Side-chain choices for a minibinder against a GDSL-type esterase/lipase

A serine in the family's signature glycine-aspartate-serine motif marks this site on the target, a GDSL-type esterase/lipase family protein from Intestinibacter sp. Around it lie glycine-containing loops, hydrophobic side chains and several charged residues.

Target sequence: MVTNLNNFLFIGDSFTERLSDTIKLNNDKVYVCALGGTTPGYWIDRVKNMPNENNIEAIVLLIGTNGVLTQENIPDAKVLINNICKKYPQKRIFIQKVFPVGRNFYENKSEVDARNEAVKKYNEEIKNFCADKENITIIDTTDGLIDGDGYLKFTTDELHIDENYNQDFYDNIFNAIKKFYSNL

Starting binder, 71 residues: DKEKIKAYLKKIKILGEEMEDLIIELEDHIDNTDISDPKDKEKAKAILKKIRKVRDKIEVLISKVEMKLLQ

Modelled complex:
């Protein structure tokens, strides 16, 4: 029975970085390699500097919102995922779906919807890329944090999750991982 | 000229990555420096948190420029 995420490696951008204190409060020891504003491309060559495989239990990756409108984002994410698999060949990799932005992120609703369609495309391409990789599990950690129309719900800047909901966000991650191990 | 704007945006992103590396270095310094007064350490971390919030605003602006480049 999974009761904590001790020795998990969290990799990501501002979504993970802003969650870091909450992750550390809920676990005795974790590894966080997360930096706001970063793209999948930023991390490609930095995977080699992450903790040794023997020190970690599993990986949780959330990356892709930065640069999601650029052509290199999906190819870079695929390279990054392959590099993580190469460094951690014996470990389970949980990949979180990228969050949509809020209703007012751009001046025009059509721009918001175009961004969120790009997010959907990114998530689908990564899911398809990972479909034949037995050590990768795609998790959807958005429950209760997006509204009924698919927009980010709790936010002060329409991009980032409101810090007051960090425990809810962490609980979504924990419960998705717990569910995965319960079905083994 | 969309190509010039794309080139400037690429340079801005590179500078942003350099800023992120400096933020990590500063945080490590705060954590590893013998700051004996807990108030001074907490104040330094609060300033770092404010710097990260400014970075988050820059992230939002970059996203908005990227949308305009598609139009």

All structures and binding changes here are computed rather than measured, and reflect how a prediction model judges each variant's interface. Each variant is made from, and compared with, the best design so far, called the parent sequence.

Q: Is E59->N with K64->D expected to be affinity-enhancing or affinity-reducing?

A: Expected to be reducing. On binder helix 2, E59 hydrogen-bonds to target S14, N66 and H160 and rests against G37, N66 and L159. The shorter, neutral asparagine keeps only the G37 contact. Binder D64 also loses most of the lysine's contact with target Y106. Losing the hydrogen-bond network is a plausible cause, but the two substitutions cannot be separated. Neither is kept.

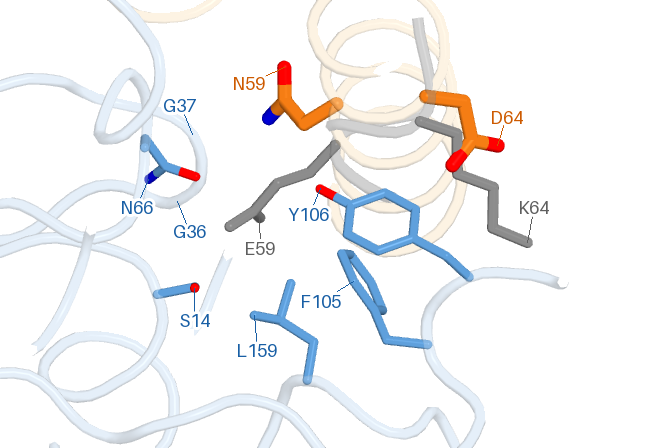
E59->N and K64->D near target S14, N66 and Y106, with old side chains gray, new ones orange and target residues blue. Dashes in these pictures mark polar contacts in a single prediction; the description keeps to bonds found in a majority of the models.

Q: A short answer, please: what is the expected effect of D56->P with E66->Q on binding?

A: Expected to diminish binding. Binder D56, on helix 2, forms a salt bridge with target R18 and touches H160, whereas proline merely touches R18. Binder position 66 is marginal to the interface before and after. Binder helix 1 also loses contacts with target Y42 and L35. Proline may both remove a useful charge and distort the helix, though it is not tested alone. The parent sequence stays.

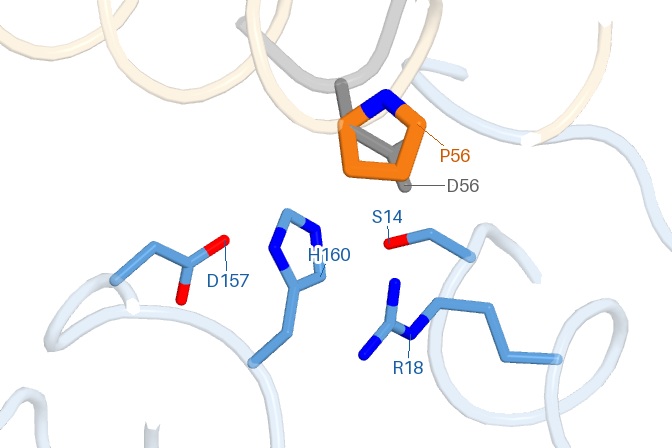
D56->P beside target R18 and H160.

Q: Does predicted binding get worse or better with the L70->A variant?

A: Most likely neither. Binder L70, at the end of helix 2, leans on target L69, while alanine makes no lasting contact. This hydrophobic contact seems dispensable. The substitution is not kept.

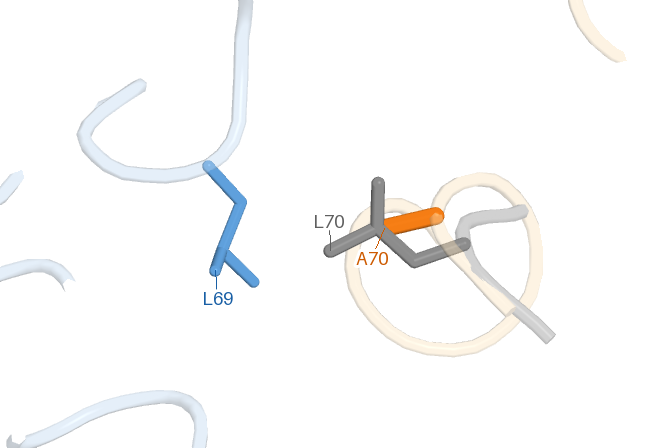
L70->A beside target L69.

Q: Is R55->W with K68->L expected to enhance or reduce affinity?

A: Expected to reduce it greatly. Both binder residues sit on helix 2 and form salt bridges in the parent sequence, R55 with target E17 and K68 with target E111, and R55 also touches target G36. The model cannot place this variant reliably, so its contacts are unknown. Hydrophobic groups probably make poor partners for these acidic residues, but either substitution could be responsible. The pair is discarded.

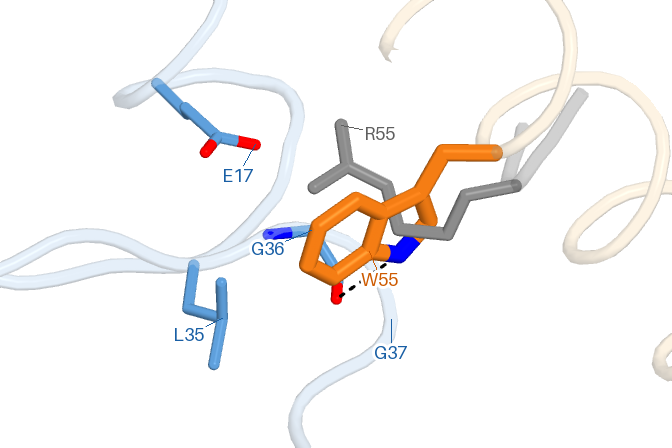
R55->W near target E17, L35, G36 and G37.

Q: Briefly, what is the expected effect of Q71->S on binding?

A: Expected to have essentially no effect. The binder's last residue, Q71, lies against target E111 and hydrogen-bonds to it, and serine loses both interactions. Chain ends are often mobile, which may make such a bond worth little. Q71 stays.

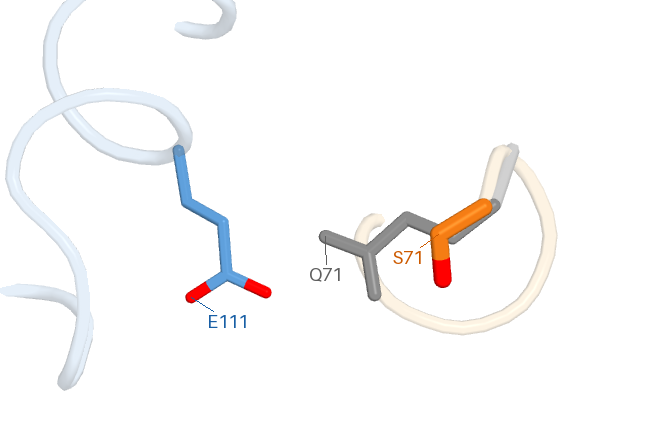
Q71->S beside target E111.

Q: Can you tell me whether predicted binding gets worse or better with the K68->Y variant?

A: Worse, most likely. Late in binder helix 2, tyrosine replaces the lysine's salt bridge to target E111 with a hydrogen bond and close packing. Helix 2 gains contacts with target D157 and T70, but helix 1 loses contacts with target Y42 and L35. The cost may come from the missing charge or from a shift in how the binder sits. K68 is retained.

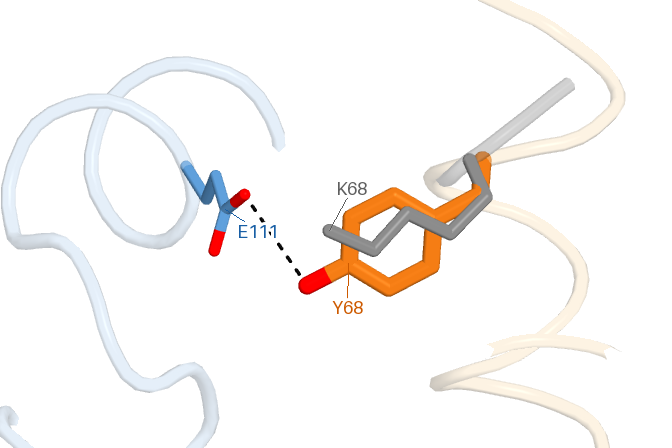
K68->Y beside target E111.

Q: Is K45->E expected to be affinity-enhancing or affinity-reducing?

A: Expected to be neither. Position 45 on binder helix 2 makes no lasting contact with the target as lysine or as glutamate, which probably explains why reversing its charge matters so little. Binder E27 comes near the like-charged target E17, at no evident cost. The parent sequence is unchanged.

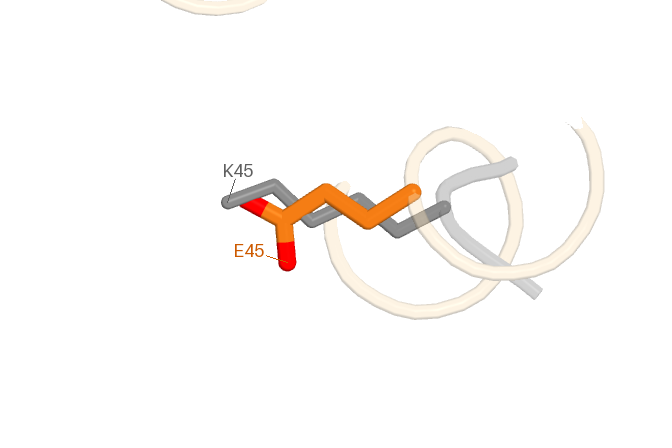
K45->E, with no target residue near enough to be drawn.

Q: What is the expected effect of V60->L with M67->F?

A: Expected to diminish binding sharply. On binder helix 2, V60 fits against target F105 and L159, and M67 nestles among target L69, Y106, E111 and R115. The variant yields no trustworthy bound arrangement, so there are no new contacts to inspect. Both replacements are hydrophobic but bulkier, suggesting that at least one site lacks spare room. Neither is carried forward.

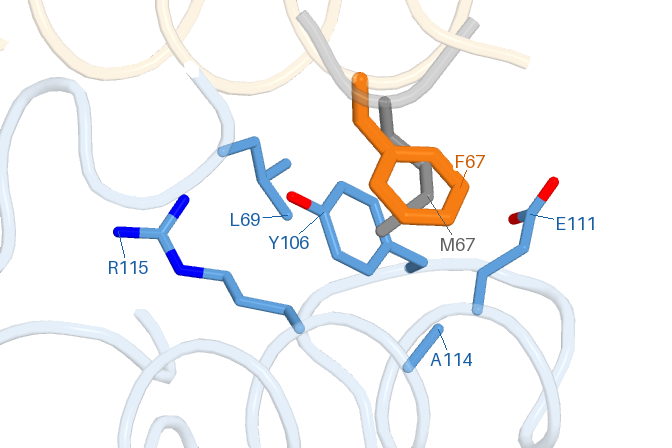
M67->F among target L69, Y106, E111, A114 and R115.

Q: Does predicted binding to the target get worse or better with the E20->N variant?

A: Much better, most likely. On binder helix 1, E20 rests on target L35. Asparagine keeps that contact and adds a hydrogen bond to the backbone of target G36. Glycine leaves its backbone accessible, and a neutral amide can both donate and accept hydrogen bonds, so asparagine plausibly suits this loop better than a charged carboxylate. This variant becomes the parent sequence.

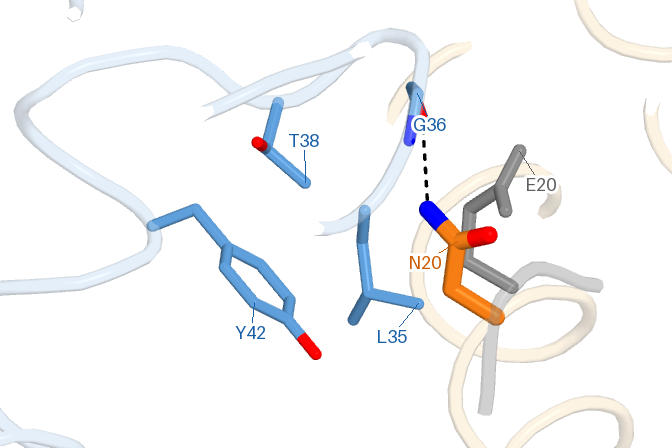
E20->N near target L35, G36, T38 and Y42.

Q: Is D21->K with S63->E expected to enhance or reduce affinity?

A: Expected to enhance it. On binder helix 1, D21 hydrogen-bonds to target Y42, while lysine finds no regular partner. On helix 2, S63 touches only target F105 in the parent sequence. Glutamate keeps that contact, reaches target N66 and forms a salt bridge with R115. It also hydrogen-bonds to the backbone of target G67 and, through its own backbone, to Y106. These contacts offer a plausible explanation, but neither substitution is tested alone. Both join the parent sequence.

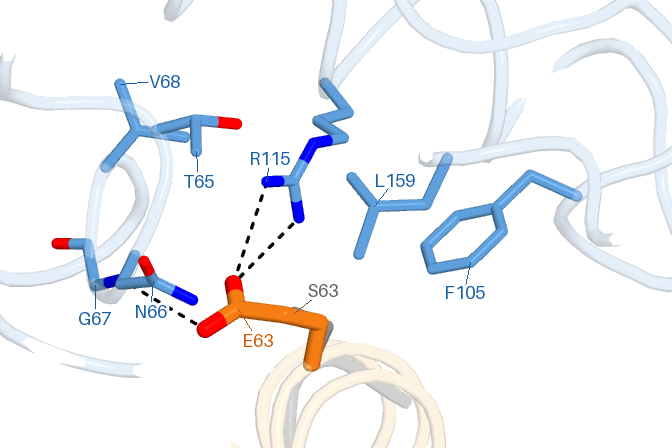
S63->E among target N66, G67, F105 and R115.

Q: A short answer, if you would: what is the expected effect of L70->E?

A: Expected to have little or no effect. Glutamate at the end of binder helix 2 lies against target L69 just as leucine does, and binder E63 gains a hydrogen bond to target N66. As with alanine, the position seems not to need a large hydrophobic group. L70 stays.

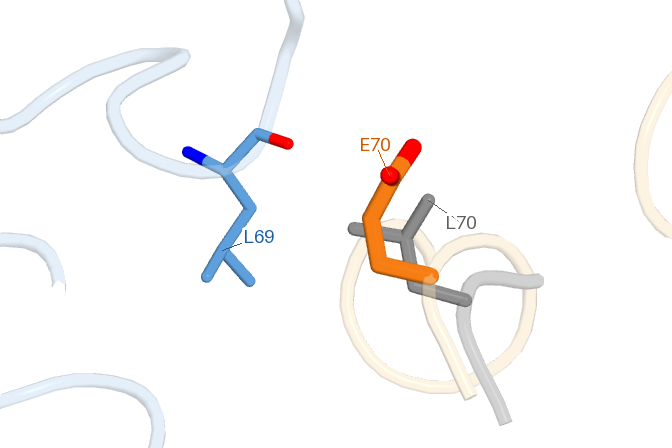
L70->E beside target L69.

Q: Can you tell me, please, whether predicted binding gets worse or better with K49->R?

A: Most likely neither. In the current parent sequence, K49 on binder helix 2 forms a salt bridge with target E163. Arginine gives this up and only grazes target D21. The bridge may be too peripheral to contribute much. The substitution is dropped.

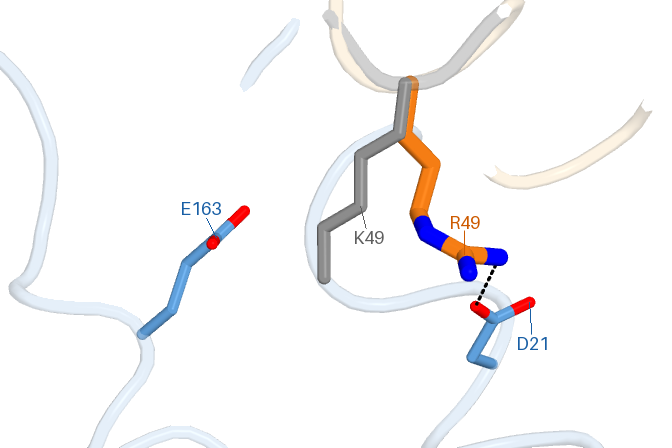
K49->R near target D21 and E163.

Q: Is N20->E expected to be affinity-enhancing or affinity-reducing?

A: Expected to be strongly reducing. Restoring glutamate on binder helix 1 preserves the contact with target L35 but removes the hydrogen bond to the G36 backbone. Binder E63 also loses its backbone bond to target Y106. The predicted preference for asparagine therefore holds with K21 and E63 in place. N20 is retained.

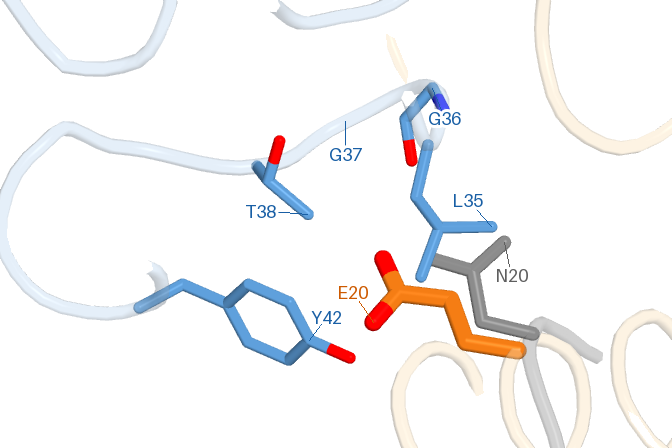
N20->E near target L35, G36, G37 and Y42.

Q: Briefly, what is the expected effect of E66->S on binding?

A: Expected to make no real difference. On binder helix 2, E66 just brushes target G67 and T70, and serine just brushes target L69. With so little contact, there is probably little to gain or lose. The parent sequence stays.

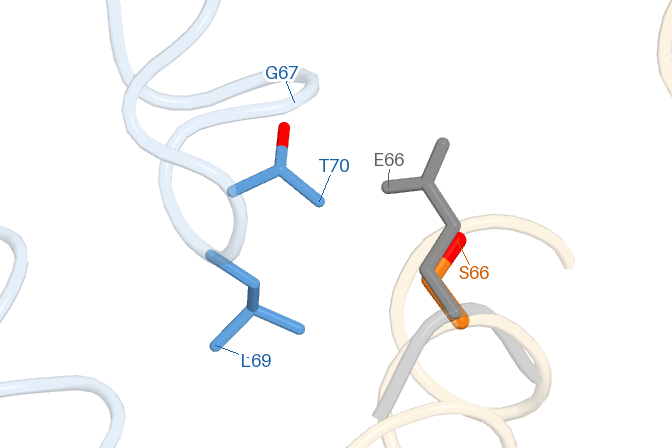
E66->S near target G67, L69 and T70.

Q: Does predicted binding get worse or better with R55->Y and L70->H together?

A: Much worse, most likely. On binder helix 2, Y55 still touches target G36 but loses the arginine's salt bridge with target E17. Binder H70 stays against target L69 and adds a hydrogen bond to its backbone. Meanwhile, binder E63 loses its backbone bond to target Y106 and its packing against R115. Since position 70 tolerates alanine and glutamate, the lost arginine is the likelier cause, though this remains an inference. Neither substitution is kept.

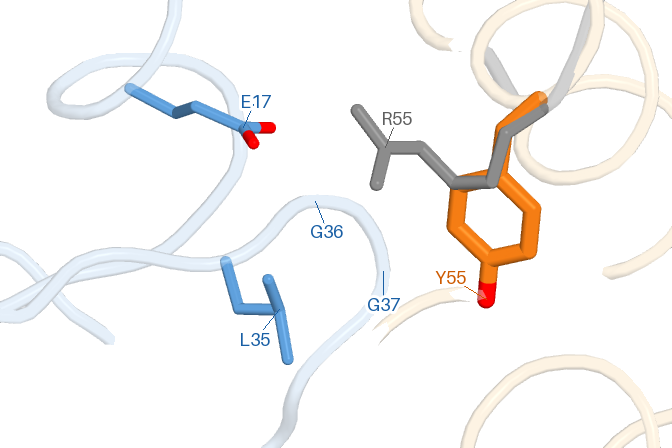
R55->Y near target E17, L35, G36 and G37.

The best design overall carries E20->N, D21->K and S63->E. It is predicted to bind far better than the starting binder, and the model is confident about its interface.

Final sequence: DKEKIKAYLKKIKILGEEMNKLIIELEDHIDNTDISDPKDKEKAKAILKKIRKVRDKIEVLIEKVEMKLLQ

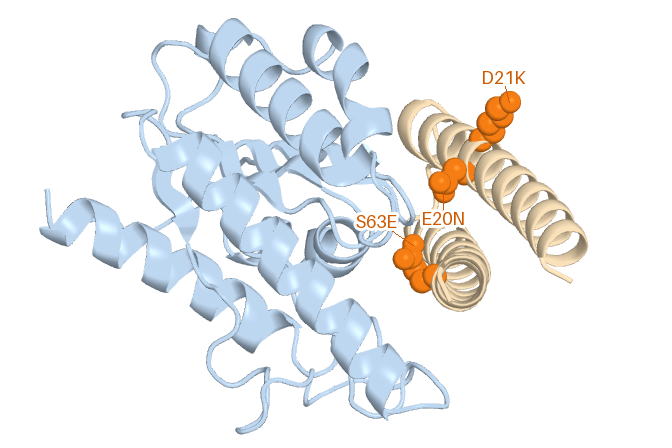
The whole final complex, with the target pale blue, the binder pale orange and side chains that differ from the start as orange spheres.

The predictions most clearly favor asparagine over glutamate at binder position 20, where it reaches the backbone of target G36. They also favor glutamate at 63, facing target R115, at least when paired with K21. Along helix 2, they favor keeping positive R55 opposite target E17, acidic D56 opposite target R18, and the long acidic E59 among target S14, N66 and H160. Moderately sized hydrophobic residues suit binder positions 60 and 67, and lysine suits 64. The evidence for these helix 2 positions comes from paired substitutions, so each assignment is tentative.

Binder positions 45, 49, 66, 70 and 71 tolerate the single substitutions tried, without predicted gain. The predictions disfavor glutamate at 20 and tyrosine at 68 and, less certainly, aromatic rings at 55, proline at 56, asparagine at 59 with aspartate at 64, and extra bulk at 60 and 67 together.